# Reading a predicted interface on a Bcl-2 homology region 1-3 domain protein

The target is the Bcl-2 homology region 1-3 domain-containing protein from *Dreissena polymorpha*.

Target sequence: MNTYLQKGLLELQNNKYSKAIFDVVNTVPVCKTVFVLIANEMLPDLNWGRILTLYTFQQQMVKKSNYDPEFSEFTEIWLKQNVTPWIEANGGWEGLNTFLHGRKSIGEYLRESLTFLWNWNK

Starting design, a 67-residue minibinder: NILLEILDPLLPEARKLLANPEELASNPKVMRRYVRVLRGIGKVLAKMMDIAFGNGDDDDEEEEEEQ

Predicted structure:
Amino acid sequence: MNTYLQKGLLELQNNKYSKAIFDVVNTVPVCKTVFVLIANEMLPDLNWGRILTLYTFQQQMVKKSNYDPEFSEFTEIWLKQNVTPWIEANGGWEGLNTFLHGRKSIGEYLRESLTFLWNWNK
Amino acid sequence: NILLEILDPLLPEARKLLANPEELASNPKVMRRYVRVLRGIGKVLAKMMDIAFGNGDDDDEEEEEEQ
């Protein structure tokens, strides 16, 4: 998994709307068709926020499936096929990093950087 | 929040439709309703995350403080 994507997914978990994703996952069955029907509605007007949402939804559904290999592979391939062209047109995964840093205050950025380095050196 | 008000009824409706899987499987009108509910959930999630990431904390509440 891409490092910038991992960072964005962690930031989404602190977002006030992240609970809505969990509530949806807890409501719907683990089913390829259900995943596609919900995820497909996010593809018009893609942006980095929607990219993060799609991957969070996929990861939570995979977790609910108890990491079923067939479901995991299908949903990962489906997502990559549908979002990769947009990602490449918008700077690749480096574009996500720029998006994430553009949203943070200087103090928040420094604090997260120091926390990351501290935990890494333990 | 209007998006949460839209989402709040969709989740129970999806649960209700799944509670009778035989009817869901055999009745095209019920299946179409389930598909519509699932698509509605996706649209609301998309809009919630557009707001969460696209607008910041938006609102034009950048009002001045009065002295």
């Amino acid at each position: 998994m891409n490092t910038y994507l991992q960072k964005g997914l962690l930031e989404l978990q602190n977002n006030k709307y992240s609970k809505a994703i969990f509530d949806v996952v807890n409501t719907v069955p683990v089913c390829k068709t259900v995943f596609v029907l919900i995820a497909n509605e996010m593809l018009p007007d893609l942006n980095w926020g929607r990219i993060l949402t799609l991957y969070t939804f996929q990861q939570q559904m995979v977790k609910k499936s108890n990491y079923d290999p067939e479901f995991s592979e299908f949903t990962e391939i489906w997502l990559k096929q549908n979002v990769t062209p947009w990602i490449e047109a918008n700077g690749g995964w480096e574009g996500l990093n720029t998006f994430l840093h553009g949203r943070k205050s200087i103090g928040e950025y420094l604090r997260e950087s120091l926390t990351f380095l501290w935990n890494w050196n333990k | 929040n209007i998006l949460l008000e839209i989402l709040d009824p969709l989740l129970p409706e999806a649960r209700k439709l799944l509670a009778n899987p035989e009817e869901l499987a055999s009745n095209p009108k019920v299946m179409r309703r389930y598909v519509r509910v699932l698509r509605g959930i996706g649209k609301v999630l998309a809009k919630m995350m557009d707001i969460a990431f696209g607008n910041g904390d938006d609102d034009d509440e950048e009002e001045e403080e009065e002295q």

Every structure and every outcome below is a prediction model's view of the interface, not a laboratory result.

## The N-terminal loop, facing Tyr17

The first mutant has serine in place of Asn1, in the binder's opening loop. It is more likely to bind, by the model, and becomes the best design so far. The contacts do not explain this. Asn1 hydrogen-bonds to the target's Tyr17, while Ser1 only grazes it, and the binder's Arg39 also loses its salt bridge with the target's Glu41.

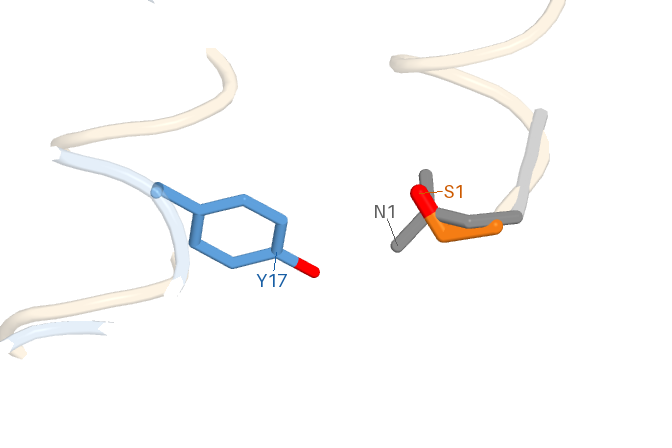
Serine in place of Asn1, near the target's Tyr17, with the old side chain in gray, the new one in orange and the target's residue in blue. Here and below, any dashes link polar atoms that lie close in one sampled model; the description keeps to bonds found in a majority of the models.

## Helix 1 and the length of helix 3

The next mutant combines isoleucine in place of Leu11 on helix 1 with isoleucine in place of Met48 and tyrosine in place of Asp50 on helix 3. Its predicted affinity is lower, so the best design so far stays as it was. Ile11 keeps Val24 and Thr27 of the target but loses Asp23, and Ile48 keeps Tyr17 but loses Ala20. Tyr50 gives up both the hydrogen bond to the target's Asn47 and the salt bridge with its Arg50. Losing that negative charge is a likely cost, though the three mutations are not separated, and new contacts from Leu7, Arg39 and Ile41 do not make up the difference.

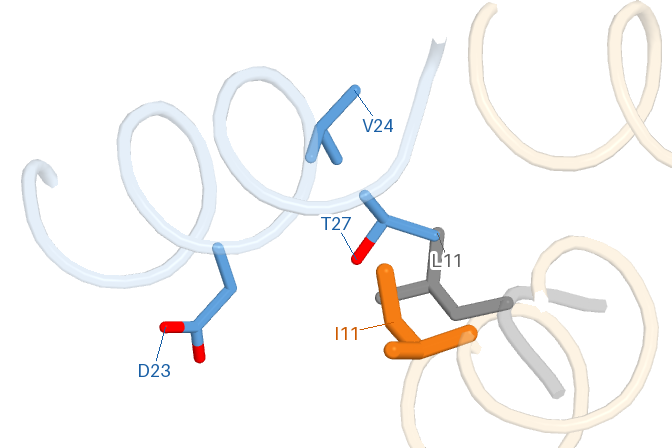
Isoleucine in place of Leu11, near the target's Asp23, Val24 and Thr27.

Another mutant has methionine in place of Leu11, serine in place of Phe53 at the end of helix 3, and leucine in place of Gly54 in the loop that follows. The combination is predicted to be deleterious and is not kept. Met11 touches the same target residues as Leu11, and position 54 touches none before or after. Phe53 rests against the target's Leu12, Gly49, Leu52, Phe99 and Arg103, and its backbone hydrogen-bonds to Arg103; Ser53 has no steady contact. Serine is probably too small and polar to replace the ring, but the whole binder also shifts, which clouds the comparison.

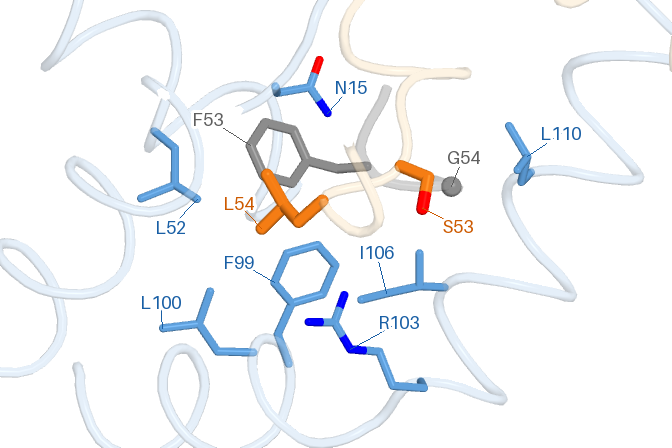
Serine in place of Phe53 and leucine in place of Gly54, with the old binder laid onto the new pose, near the target's Leu52, Phe99 and Arg103.

Arginine in place of Leu45, midway along helix 3, is tested alone. This mutant is much less likely to bind, by the model, and is dropped. Leu45 sits against the target's Ala20, Ile21 and Met42, and with Arg45 the model no longer settles on a reliable placement. A charged side chain is likely a poor match for these mostly hydrophobic neighbors.

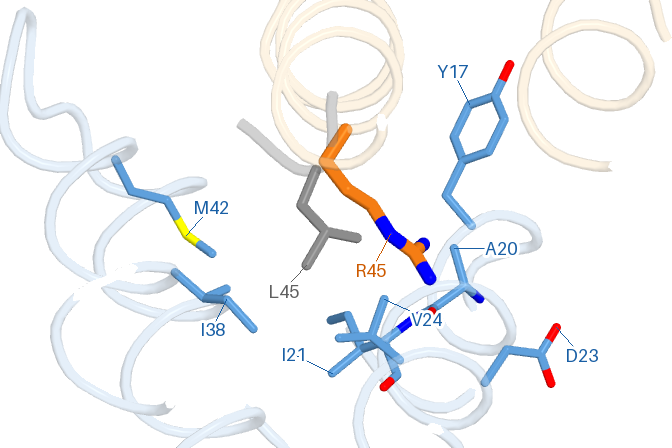
Arginine in place of Leu45, laid onto the earlier design's pose, near the target's Ala20, Ile21 and Met42.

The next mutant pairs tryptophan in place of Arg15, on helix 1, with methionine in place of Phe53. Predicted affinity is lower, and the best design so far is unchanged. Trp15 still leans on the target's Thr27 but loses Arg15's hydrogen bond to it. Met53 keeps Leu12, Gly49 and Phe99, yet loses Leu52 and Arg103, including the backbone hydrogen bond. Methionine is hydrophobic but has no aromatic ring, which may matter here; the pairing leaves the blame unassigned.

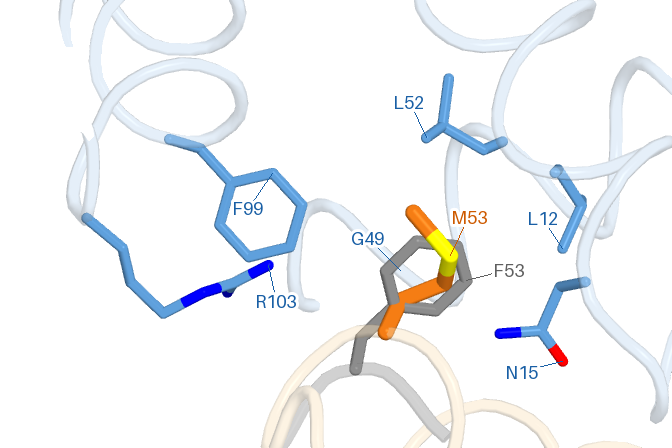
Methionine in place of Phe53, near the target's Leu12, Gly49, Leu52, Phe99 and Arg103.

Two helix 3 mutations come next: valine in place of Ala46 and asparagine in place of Asp50. Together they are predicted to be strongly deleterious, and neither is carried forward. Ala46 lies against the target's Met42, while Asp50 bonds to Asn47 and Arg50. In the mutant the model is unsure where the binder sits. Asparagine has no charge to offer Arg50, a plausible part of the loss, but the bulkier Val46 may contribute too.

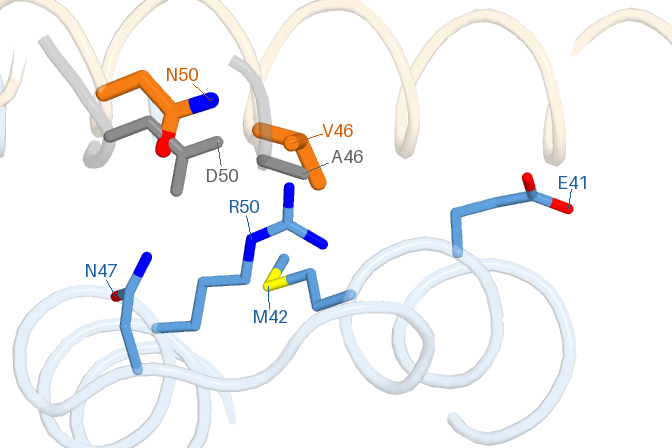
Valine in place of Ala46 and asparagine in place of Asp50, near the target's Met42, Asn47 and Arg50.

## The edge of helix 3, beside Glu41

Lysine in place of Arg39 is predicted to be neutral, and the best design so far keeps its arginine. Both side chains lie against the target's Leu37 and Glu41. They also carry the same positive charge, which probably explains why so little changes.

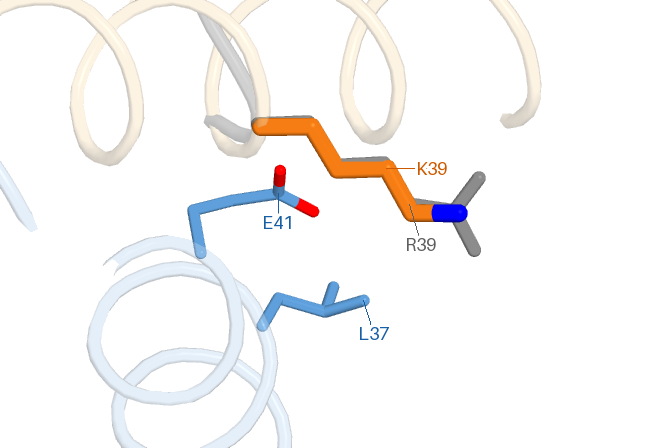
Lysine in place of Arg39, near the target's Leu37 and Glu41.

## The loop after helix 3

The next mutant has tyrosine in place of Asn55, in this loop, and glutamate in place of Asp58, just beyond it. It is more likely to bind, by the model, and both mutations enter the best design so far. Asn55 touches only the target's Asn47. Tyr55 keeps that contact, adds Phe99, and its side chain hydrogen-bonds to the backbone of Trp48. Position 58 has no steady contact in either version and stays negative, so the larger, aromatic Tyr55 is the likelier source of the gain.

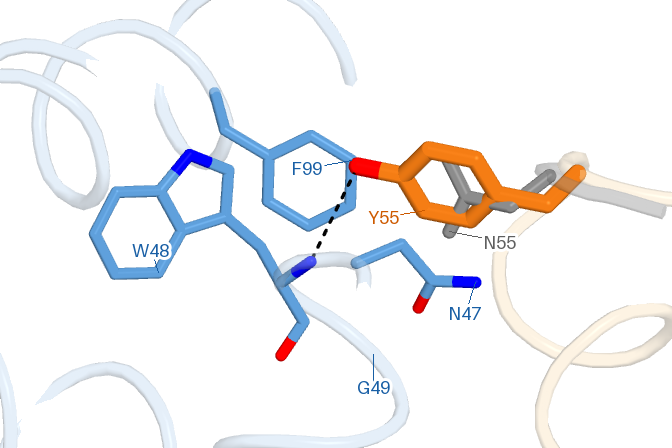
Tyrosine in place of Asn55, near the target's Asn47, Trp48 and Phe99.

## Helix 3, opposite Arg50

Glutamate in place of Asp50 is now tried by itself. Predicted affinity is much lower, and Asp50 stays. The contacts give no reason: Glu50 retains the hydrogen bond to the target's Asn47 and the salt bridge with Arg50, and even lies closer along Arg50. The charge is the same, so the longer side chain may be what suits this spot less well.

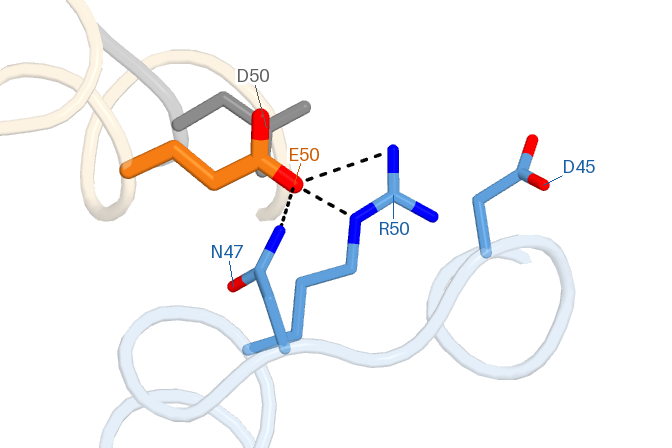
Glutamate in place of Asp50, near the target's Asn47 and Arg50.

Glu50 returns in a mutant that also has glutamate in place of Leu4, on helix 1, and glycine in place of Ala46. This one is less likely to bind, by the model, and is set aside. Glu50 again keeps its polar bonds. Gly46 makes only light contact with the target's Met42 and Arg50, and Glu4 merely brushes Tyr17. Since Glu50 alone is already predicted to be harmful, the effects of the other two remain unclear.

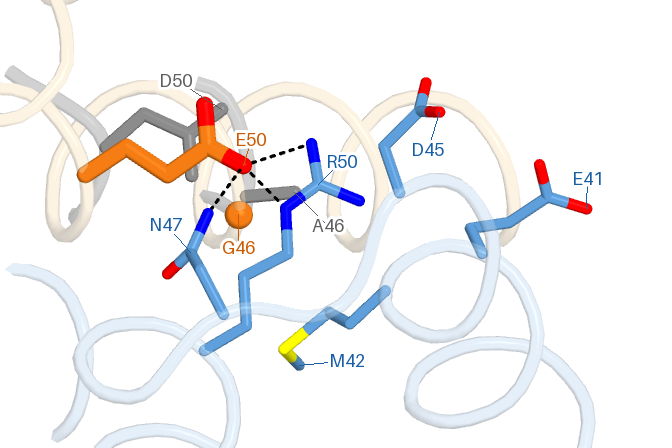
Glutamate in place of Asp50 and glycine in place of Ala46, near the target's Met42, Asn47 and Arg50.

## Helix 1 beside Thr27, with its neighbors on helix 3

Three mutations are combined here: alanine in place of Ser1, histidine in place of Arg15 and glutamine in place of Met48. The mutant is predicted to be deleterious, and the best design so far stands. Position 1 has no steady contact either way. His15 loses the hydrogen bond to the target's Thr27 and just skims it. Gln48 loses Tyr17 and keeps a faint touch on Ala20, perhaps because a polar side chain suits this surface less than methionine does. No single mutation can be held responsible.

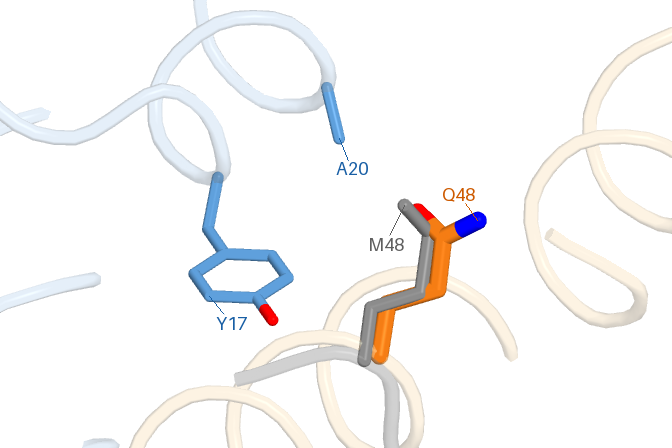
Glutamine in place of Met48, near the target's Tyr17 and Ala20.

The next mutant has tyrosine in place of Arg15, glutamine in place of Asp50 and tryptophan in place of Tyr55. Its predicted affinity is much lower, and all three mutations are discarded. Tyr15 only skims Thr27. Gln50 hydrogen-bonds to the target's Arg50 but, being uncharged, forms no salt bridge, and the bond to Asn47 is gone. Trp55 loses every contact Tyr55 had. The binder's pose also shifts, so the causes cannot be untangled.

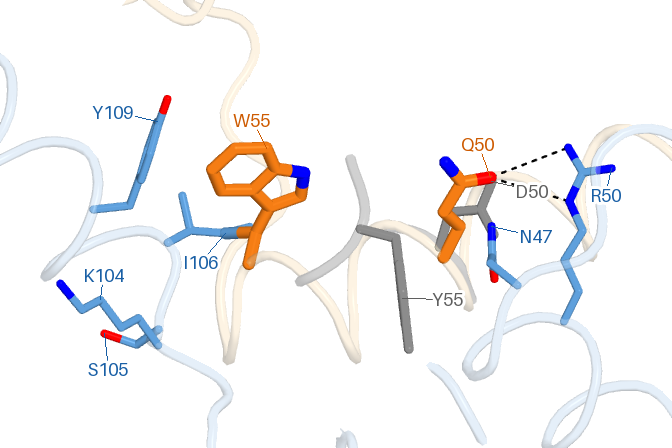
Tryptophan in place of Tyr55 and glutamine in place of Asp50, with the old binder laid onto the new pose, near the target's Asn47, Arg50 and Tyr109.

Tyrosine in place of Arg15 appears again, now with valine in place of Ile51 on helix 3. The pair is predicted to be neutral and is not adopted. Tyr15 again gives up the hydrogen bond to Thr27, while Val51 settles against the target's Tyr17, which Ile51 hardly reaches. Either Arg15's bond matters little, or Val51 offsets its loss.

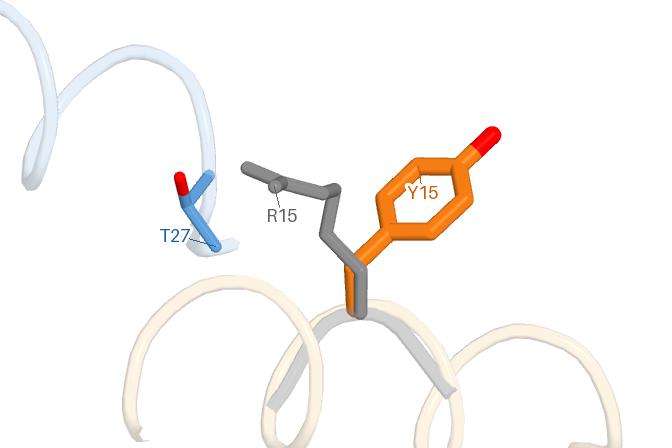
Tyrosine in place of Arg15, near the target's Thr27.

## The hydrophobic face of helix 3

The next mutant has lysine in place of Leu38 and aspartate in place of Ile41. It is far less likely to bind, by the model, and the best design so far remains. Leu38 nestles among the target's Val34, Leu37 and Ile38, and Ile41 meets Val24. With both replaced, no dependable pose emerges. Putting charges against these hydrophobic residues is the probable problem, though the two mutations are not told apart.

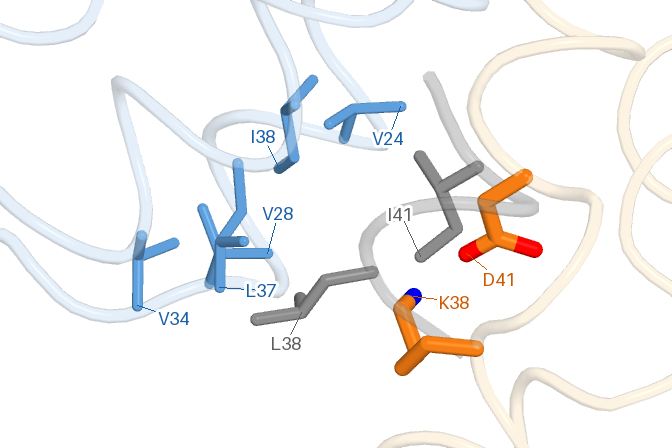
Lysine in place of Leu38 and aspartate in place of Ile41, laid onto the earlier design's pose, near the target's Val24, Val34, Leu37 and Ile38.

Alanine in place of Leu45 is a single mutation, and it is predicted to be strongly deleterious. Leu45 is retained. Ala45 loses the target's Ala20 and Ile21 and makes only slight contact with Met42. It is hydrophobic like leucine, so its small size is the likely shortcoming.

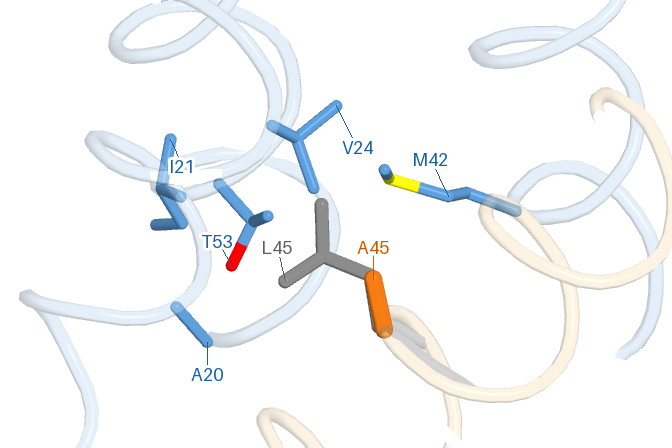
Alanine in place of Leu45, near the target's Ala20, Ile21 and Met42.

## Both sides of the groove and the C-terminal tail

This mutant joins glutamate in place of Leu4 and valine in place of Ala14, both on helix 1, with glutamine in place of Arg39 on helix 3. Predicted affinity is higher, and all three mutations are carried forward. Val14 rests firmly on the target's Thr27, where Ala14 made only light contact, so its added bulk may help. Gln39 keeps Leu37 and Glu41 without the positive charge, and position 4 has no steady contact before or after. The gain belongs to the set, not to any one member.

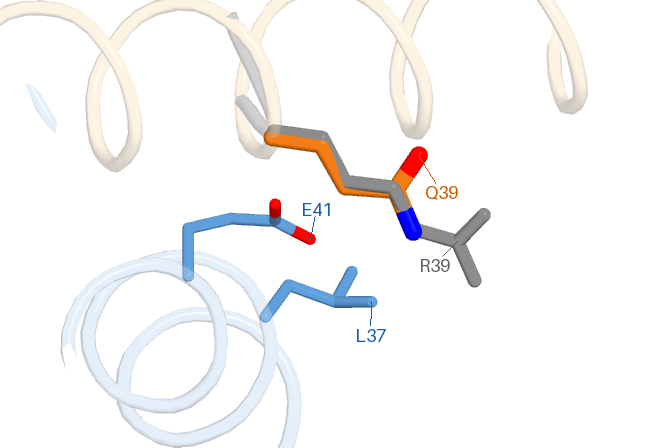
Glutamine in place of Arg39, near the target's Leu37 and Glu41.

Alanine in place of Glu66, in the C-terminal tail, is predicted to be neutral, and the best design so far keeps Glu66. Neither residue has a steady contact with the target, which fits the lack of effect.

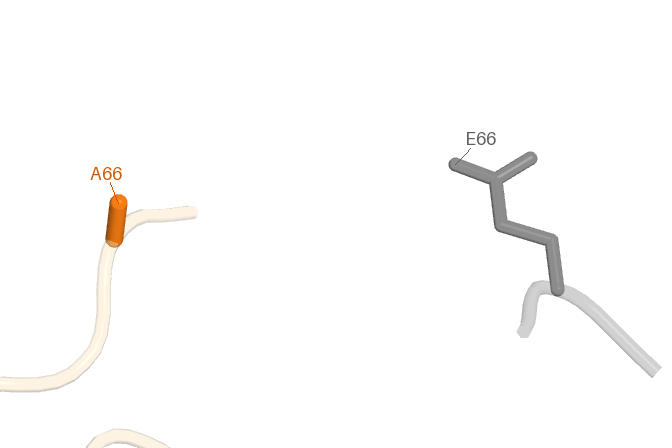
Alanine in place of Glu66, with the old binder laid onto the new pose and no target residue close enough to be drawn.

The overall best is therefore the design carrying Ser1, Glu4, Val14, Gln39, Tyr55 and Glu58. By the model, it is much more likely to bind than the starting design.

Final design: SILEEILDPLLPEVRKLLANPEELASNPKVMRRYVRVLQGIGKVLAKMMDIAFGYGDEDDEEEEEEQ

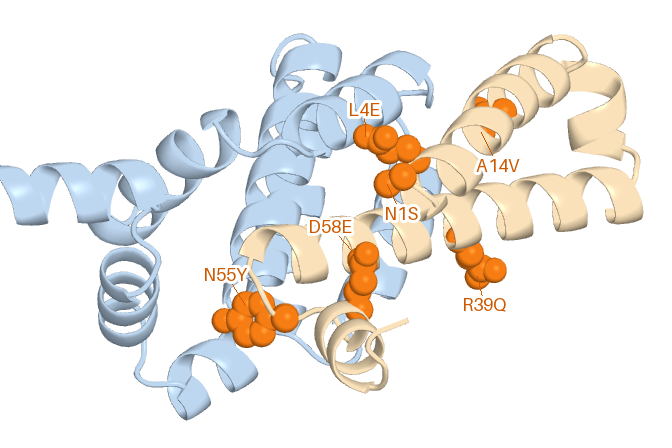
The whole final complex, with the target in pale blue, the binder in pale orange and the side chains that differ from the start as orange spheres.

## What this target wants from a binder

The predictions favor a hydrophobic face on helix 3. Leu45 is the clearest case: arginine and alanine each fail there alone, so the position calls for a side chain that is both hydrophobic and large, set against the target's Ala20, Ile21 and Met42. Leu38 and Ile41 appear to need hydrophobic side chains too, although their charged replacements were tested only together.

Opposite the target's Arg50, aspartate is favored. Glutamate alone is predicted to be harmful, and tyrosine, asparagine and glutamine all appear in weaker combinations. A negative charge seems useful but not sufficient.

Near the target's Phe99, the predictions favor phenylalanine at 53 and tyrosine at 55. Serine and methionine at 53, and tryptophan at 55, occur only in mutants that lose ground, always alongside other mutations.

Other positions look more forgiving. Position 39 accepts lysine, and glutamine there is part of an improved set, so a positive charge beside Glu41 does not seem essential. Arg15 may be replaceable, and valine at 14 is promising but unisolated. Serine at 1 is favored for reasons the contacts do not show. Positions 11, 46 and 48 remain undecided, because they changed only in company. What to avoid, on these predictions, is charge or lost bulk at Leu45, and any casual replacement of Asp50, even by its closest chemical relative.